User: The target is a Uma2 family endonuclease from Chloroflexota: MTVLEQVYTAEGLWALSHNPENYLRRFELSEGMLIEMSPASFKHGRDALKLGWFITGFVTEHKLGETTAAETGYILFKNLDGKDTVRAPDVGFISAARIPKEGLPEGYFPGAPDFAVEVISPTDQADEVQLKVMQYLKYGTRLIWLVYRKSQTVVVHTPTGSKTFDIDDILDGGDVLPGFKLAVRDIFA

The starting nanobody, numbered sequentially along its chain, is: EVQLVESGGGLVQPGGSLRLSCAASGFTFSDALLSWVRQAPGKGLEWIGEIGVNDGTDYNPSLKSLVTISRDNSKNTLYLQMNSLRAEDTATYYCTAFFWDYGEDAEVMYYWGQGTTVTVSS

The two are predicted to dock like this:
């Protein structure tokens, strides 16, 4: 009788996350199931912020859209049965054409990011990371960087496949961030 | 406005194959997540599978060896290929579309077709 877990909508997640009793807790949703995130390590936060700095600089200079930092929720899917999916990438990007006419949303962004960056910690479960990538791509994300500090690599996912880049390689923003280049070594320097 | 029109249903013998089509209009087809759902007589809705904005497919595990979902964005058409049909596959088959409308407010849009009936019988 006690094995059933509560199922959450995106609205339910918002309410839970903004309850003062949970102010130190961070959550995501996968098909209605609540996922609690661990606090970031110093190295994780440092890498995520540096990536955000490079990406935001390019996006702002070229007026390409908006970027977000860690813990920003994106509603990837609202299911009719309420089993919603909400993800919070370490860096998110939404193209200018997708910003609602009324301006920036007050809550979670309604839709998948065009570009998502995930800084992977040693404690992240591989199958959960793979599921998150599959969900991003399924709901319209066009570019994903998985950043691995321990191996100093970046795995780039697009709708057509994936490729691993090492410390000597140059990352490319592709069609999502046309002209954006970032040396992998600059992330970790 | 938004329309989803299924076709290709009908009578088929056990062991046969059938391809259903869903013609879409009134929205940007390539931006939509598309799915197939069926309802056998006297039963609830059963999800068959879906195809994402980026063409990734996901299937009901009990059906995955029997069905294939594809989309043709140039024709605004979703397809369901079914093989090795059995009597229990007799159902009304519906296509659905999910997409965000960023016009005035960001709104979720979720539409169903009217369905096409498949009868598997000798």
């Amino acid at each position: 009788m006690t094995v059933l877990e509560q199922v959450y909508t995106a609205e339910g997640l918002w309410a839970l996350s903004h309850n003062p009793e949970n102010y130190l807790r961070r959550f995501e949703l996968s098909e209605g199931m609540l996922i609690e995130m661990s606090p970031a390590s110093f190295k994780h936060g440092r890498d995520a912020l540096k990536l955000g700095w490079f990406i935001t600089g390019f996006v702002t200079e070229h007026k390409l859209g908006e970027t977000t930092a860690a813990e920003t929720g994106y509603i990837l899917f609202k299911n009719l049965d309420g089993k919603d999916t909400v993800r919070a990438p370490d860096v998110g990007f939404i193209s200018a054409a997708r910003i609602p006419k009324e301006g920036l949303p007050e809550g979670y962004f309604p839709g998948a990011p065009d570009f998502a960056v995930e800084v992977i910690s040693p404690t992240d479960q591989a199958d959960e990371v793979q599921l998150k990538v599959m969900q991003y791509l399924k709901y319209g994300t066009r570019l994903i960087w998985l950043v691995y500090r321990k191996s100093q690599t970046v795995v780039v996912h697009t709708p057509t496949g994936s490729k691993t880049f090492d410390i000597d390689d140059i990352l490319d923003g592709g069609d999502v961030l046309p002209g954006f280049k970032l040396a992998v070594r600059d992330i970790f320097a | 406005e938004v329309q989803l029109v299924e076709s290709g249903g009908g009578l088929v013998q056990p062991g046969g194959s059938l391809r259903l089509s869903c013609a879409a209009s009134g929205f940007t087809f390539s931006d939509a997540l598309l799915s197939w759902v069926r309802q056998a007589p006297g039963k609830g809705l059963e999800w068959i599978g879906e195809i994402g904005v980026n063409d990734g497919t996901d299937y009901n595990p009990s059906l995955k060896s029997l069905v294939t979902i594809s989309r043709d964005n140039s024709k605004n058409t979703l397809y369901l290929q079914m093989n090795s049909l059995r009597a229990e596959d007799t159902a009304t088959y519906y296509c659905t579309a999910f997409f965000w409308d960023y016009g005035e407010d960001a709104e979720v849009m979720y539409y169903w077709g009217q369905g096409t009936t498949v009868t598997v019988s000798s």

Reply: Every structure and binding effect described here is a computational prediction, not a measurement.

User: If you tried L33W/W100L in the binder, what outcome for binding would you anticipate?

Reply: A large predicted decline. In the starting design, CDR1's L33 rests against target K138 and Y139, while CDR3's W100 spans target I75, K78, P110 and G111. The variant has no reliable binding pose. Crowding at 33 or lost surface at 100 could be responsible, but this pair cannot separate them.

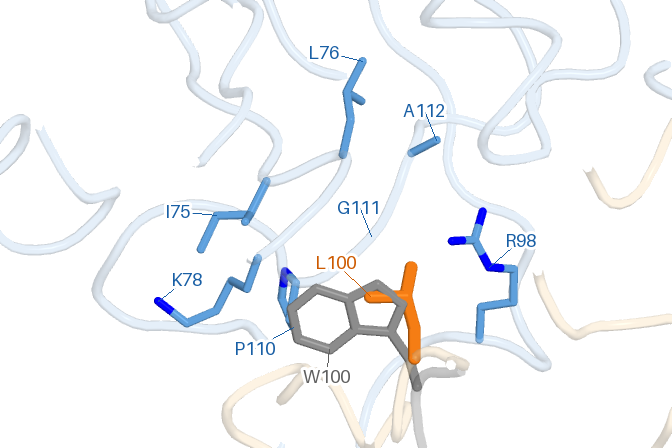
W100L overlaid on the starting pose, with the old side chain gray, the new one orange, and target residues including I75, K78 and P110 blue. Each close-up shows one of several predicted models, with close polar atoms joined by dashes; the text follows the consensus of the predictions, so the two can differ.

User: Classify the effect of L33Y alone on binding as increased, decreased or unchanged.

Reply: Decreased, and sharply, in the prediction. With tyrosine replacing the leucine beside target K138 and Y139, the binder cannot be placed with confidence. That spot probably has too little room for an aromatic ring.

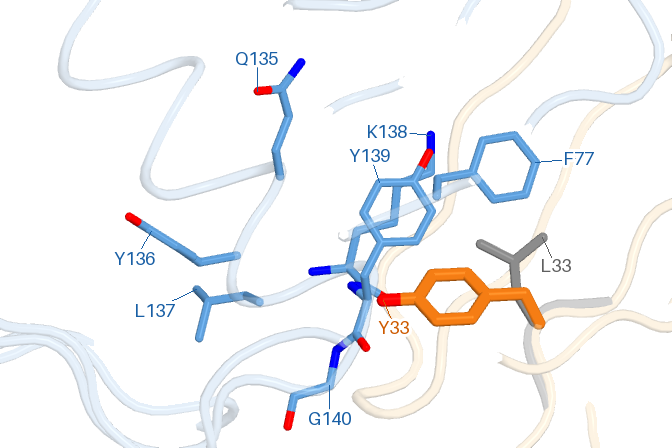
L33Y overlaid on the starting pose near target F77, K138 and Y139.

User: F98W/Y102Q: good idea or bad idea for binding?

Reply: Bad idea; predicted binding drops steeply. Binder F98 normally meets target F77. Binder Y102 lies against target F109 and P110, and hydrogen-bonds to target R98 and the P110 backbone. No dependable pose emerges with a bigger ring at 98 and no ring at 102, and either substitution could be the cause.

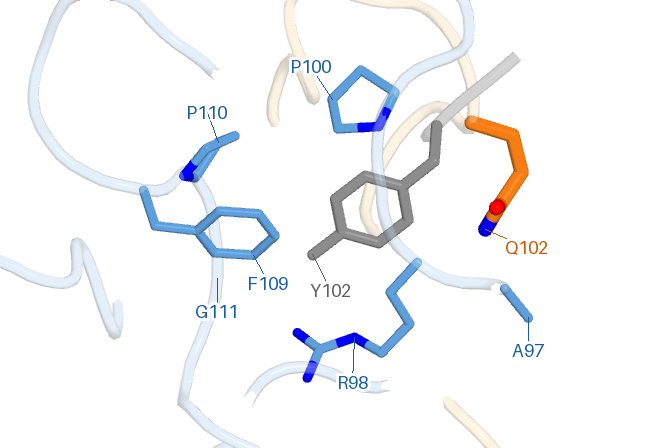
Y102Q overlaid on the starting pose near target R98, F109 and P110.

User: What would you anticipate from Y110L?

Reply: A large decline in predicted binding. Y110 in CDR3 touches target L80, and the variant has no well-defined pose. Leucine is a chemically reasonable partner for another leucine, so this contact alone does not explain the size of the loss.

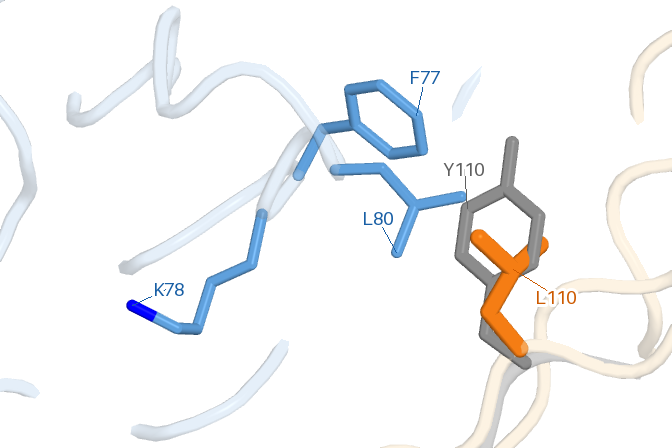
Y110L overlaid on the starting pose near target F77, K78 and L80.

User: Is binding increased, decreased or unchanged with N54P/F98Y?

Reply: Greatly decreased, as modelled. N54 in CDR2 hydrogen-bonds to the backbone of target L137 and T141, which a proline side chain cannot do. Tyrosine at 98 adds a hydroxyl to the ring that meets target F77. The resulting pose is uncertain, and neither substitution can be singled out.

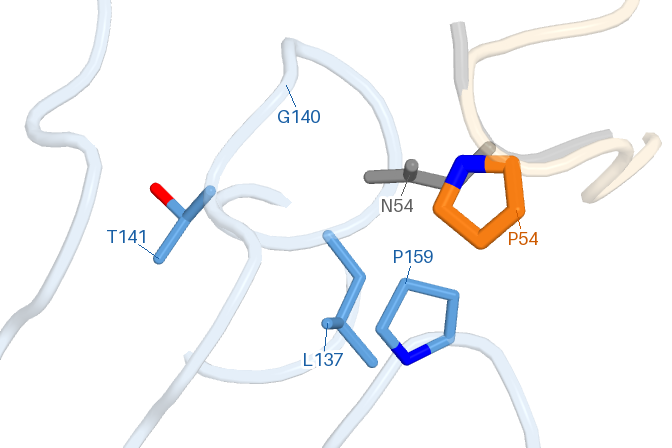
N54P overlaid on the starting pose near target L137, T141 and P159.

User: E50Q: good idea or bad?

Reply: Bad idea; computed binding falls a long way. Binder E50, like binder D58, forms a salt bridge with target K138, and the glutamine variant has no convincing pose. Glutamine is about the same size but neutral, which suggests that the negative charge is what matters.

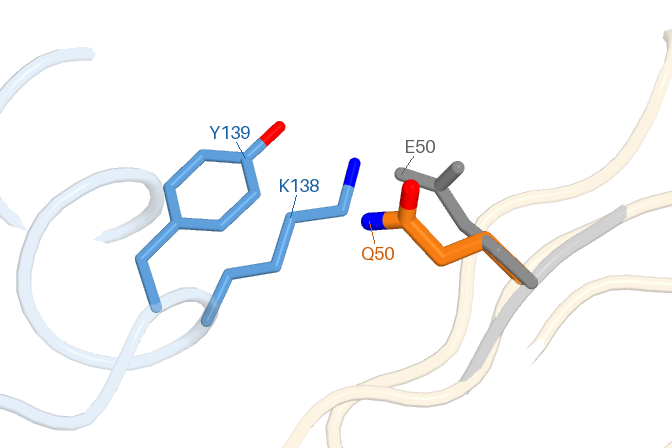
E50Q overlaid on the starting pose near target K138 and Y139.

User: If you tried G56V, what would you expect?

Reply: An improvement in predicted binding. Glycine at this CDR2 position makes no lasting contact, whereas valine reaches target L137 and K138. It plausibly buries nonpolar surface on the leucine and on the lysine's hydrocarbon stem. This design becomes the incumbent, the best so far and the base for further substitutions.

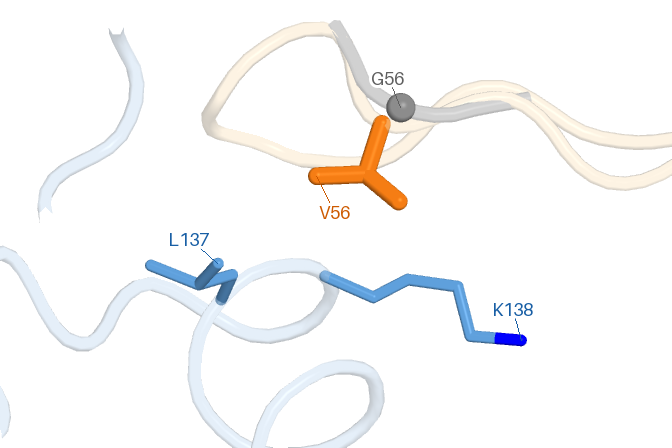
G56V beside target L137 and K138.

User: How would you classify Y110D against that incumbent?

Reply: Predicted binding is decreased. Aspartate still touches target L80, but a short, charged side chain is probably a poor match for leucine. Elsewhere, binder Y102 loses its hydrogen bond to target R98. The incumbent keeps Y110.

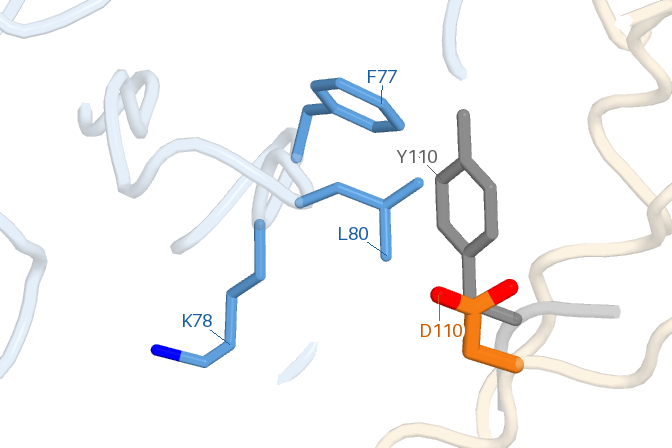
Y110D beside target F77, K78 and L80.

User: E104G/A106G: good or bad for binding?

Reply: Good; predicted affinity rises. Binder E104 only grazes target P100 and E102, while G104 makes backbone-to-backbone hydrogen bonds with target K101 and E102. Binder Y102 gains contact with target P100 and a backbone bond to K101, although position 106 gives up most of its contact with target P110. Glycine's flexibility may let CDR3 settle closer to this target loop. Both substitutions join the incumbent, with their separate contributions unknown.

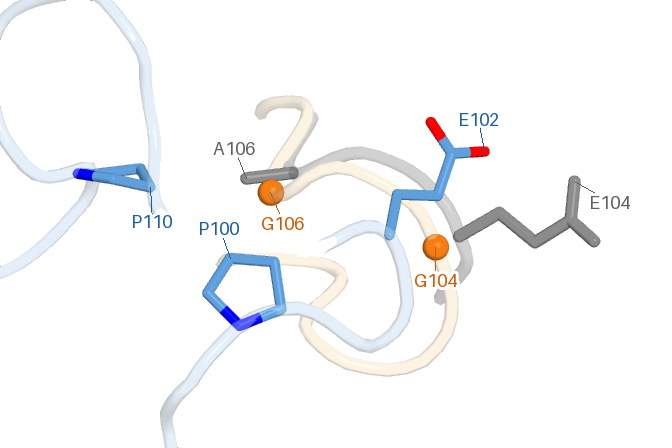
E104G/A106G beside target P100, E102 and P110.

User: What outcome would you anticipate for W100L by itself?

Reply: A steep predicted decline. Without the tryptophan across target I75, K78, P110 and G111, no trustworthy pose remains. This isolates a substitution earlier paired with L33W, and suggests that leucine, though hydrophobic, is too small to cover the patch.

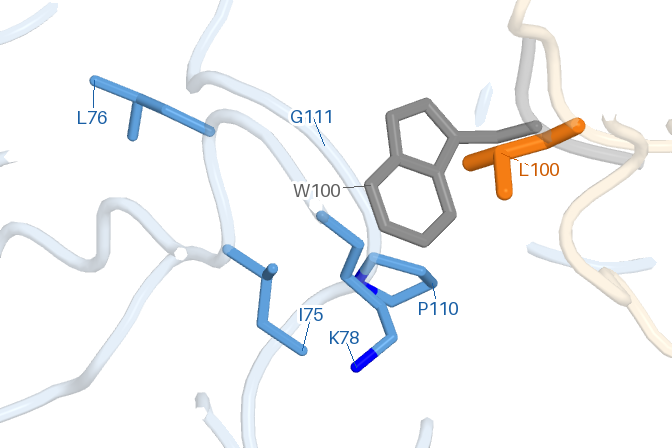
W100L overlaid on the incumbent's pose near target I75, K78, P110 and G111.

User: Classify N54Y/D105F: increased, decreased or unchanged?

Reply: Essentially unchanged in the prediction. Y54 trades asparagine's hydrogen bonds for contact with target G140 and R142, and still touches P159. F105 stays against target E102 without aspartate's like charge. Binder V108 gains contact with target K78, but binder V53 loses its hold on target K138, Y139 and G140. The gains and losses may cancel, and the incumbent stays.

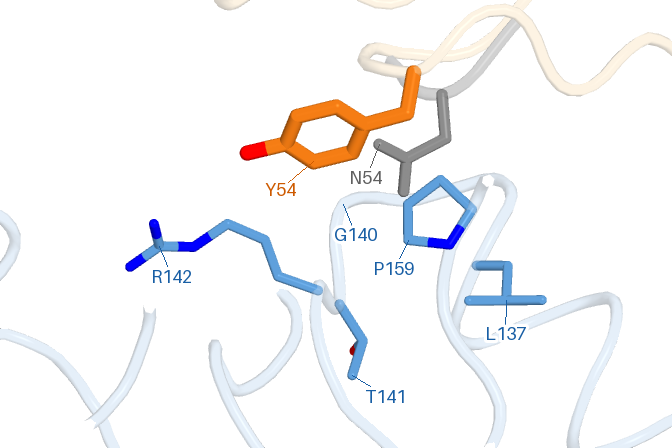
N54Y beside target G140, R142 and P159.

User: Is E50Q/V53W a good idea or a bad one?

Reply: A bad one; modelled binding drops heavily. The charge pairing with target K138 goes again, and a bulky ring replaces binder V53, which sits against target Y139 and G140 and bonds to the K138 backbone. The pose becomes unreliable. Since E50Q is already very damaging alone, this says little about tryptophan at 53.

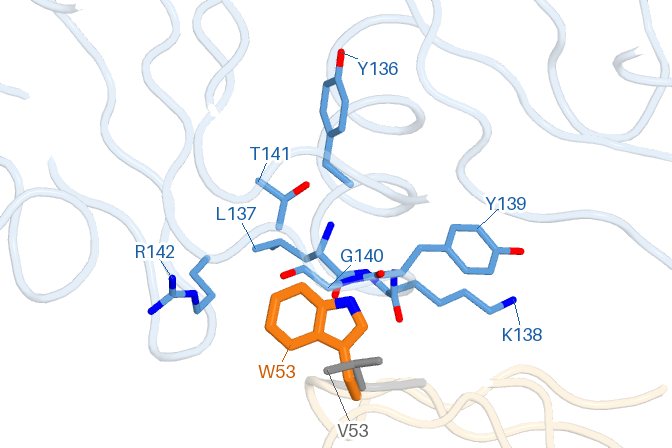
V53W overlaid on the incumbent's pose near target K138, Y139 and G140.

User: What would you expect if you tried F98L?

Reply: A large decline in computed binding. The incumbent's F98 contacts target F77 and K78, while leucine contacts F77 and L80. Binder Y102 also loses its interactions with target R98 and its backbone bond to target K101. The phenyl ring may therefore help position the rest of CDR3, and it stays.

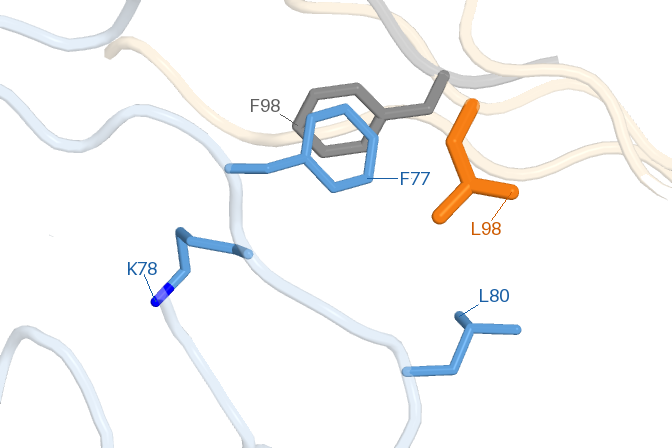
F98L beside target F77, K78 and L80.

User: Does W100E leave binding increased, decreased or unchanged?

Reply: Strongly decreased, by prediction. Glutamate might seem a partner for target K78, but it cannot replace a broad ring that also covers target I75, P110 and G111, and no clear pose results. Together with W100L, this points to a need for large aromatic surface.

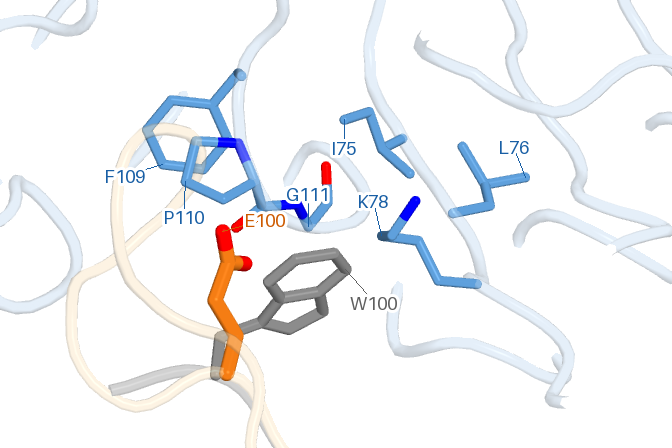
W100E overlaid on the incumbent's pose near target I75, K78 and P110.

User: V56I: good idea or bad idea?

Reply: Neither, really. Predicted binding holds steady. Isoleucine keeps valine's contacts with target L137 and K138 and extends to M134, with no clear benefit. Valine apparently supplies the useful packing already, and the incumbent retains it.

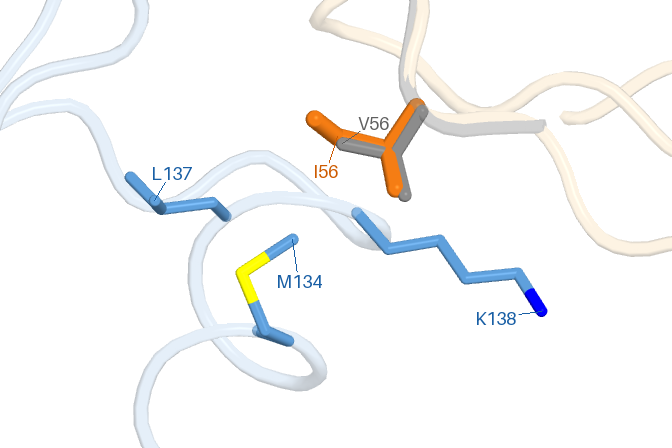
V56I beside target M134, L137 and K138.

User: If you tried G52S/D105E, what would you anticipate?

Reply: A predicted improvement. Binder G52 only brushes target K138, whereas serine sits against it and hydrogen-bonds to its backbone. E105 still touches target E102, but the like charges are no longer close, perhaps because the longer side chain can turn its carboxylate away. Binder V108 gains contact with target K78, while binder V53 loses its backbone bond to target K138 and its contact with Y139. Both substitutions enter the incumbent, and neither can be credited alone.

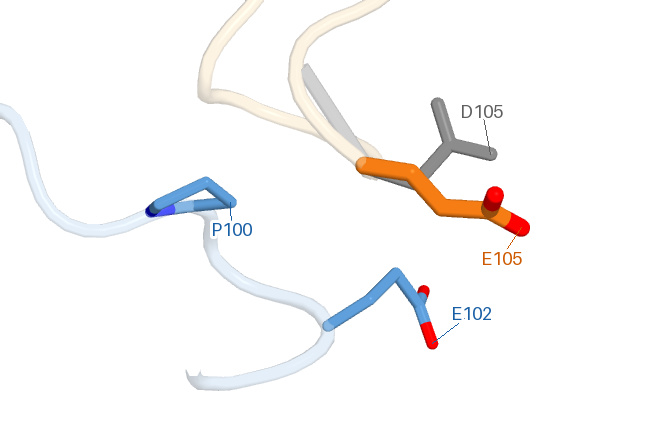
D105E beside target P100 and E102.

User: Which design ranks best overall?

Reply: The one carrying G52S/G56V/E104G/D105E/A106G. It has a confidently modelled interface and is predicted to bind far better than the start: EVQLVESGGGLVQPGGSLRLSCAASGFTFSDALLSWVRQAPGKGLEWIGEISVNDVTDYNPSLKSLVTISRDNSKNTLYLQMNSLRAEDTATYYCTAFFWDYGGEGEVMYYWGQGTTVTVSS

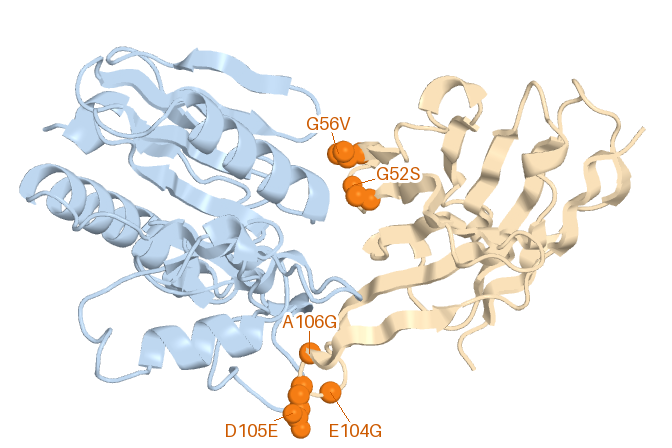
The whole final complex, with the target pale blue, the binder pale orange, and side chains that differ from the start as orange spheres.

User: What does this target want from a binder?

Reply: Around the target helix bearing L137, K138 and Y139, the predictions favor negative charge and compact side chains. Binder E50 and D58 pair with the lysine, S52 and N54 hydrogen-bond to target backbone, and leucine at 33 with valine or isoleucine at 56 supplies nonpolar packing.

In CDR3, they favor aromatics: F98 on target F77 and K78, W100 across target I75, K78, P110 and G111, Y102 against target R98, F109 and P110, and Y110 on target L80. Glycines at 104 and 106, taken together, suit backbone pairing with target K101 and E102, and glutamate at 105 is favored in combination with S52.

The predictions argue against neutralizing binder E50, putting a bulky ring at 33, or trading the rings at 98, 100 and 110 for smaller side chains. Proline at 54 and glutamine at 102 also deserve caution, though the evidence against them comes only from paired substitutions.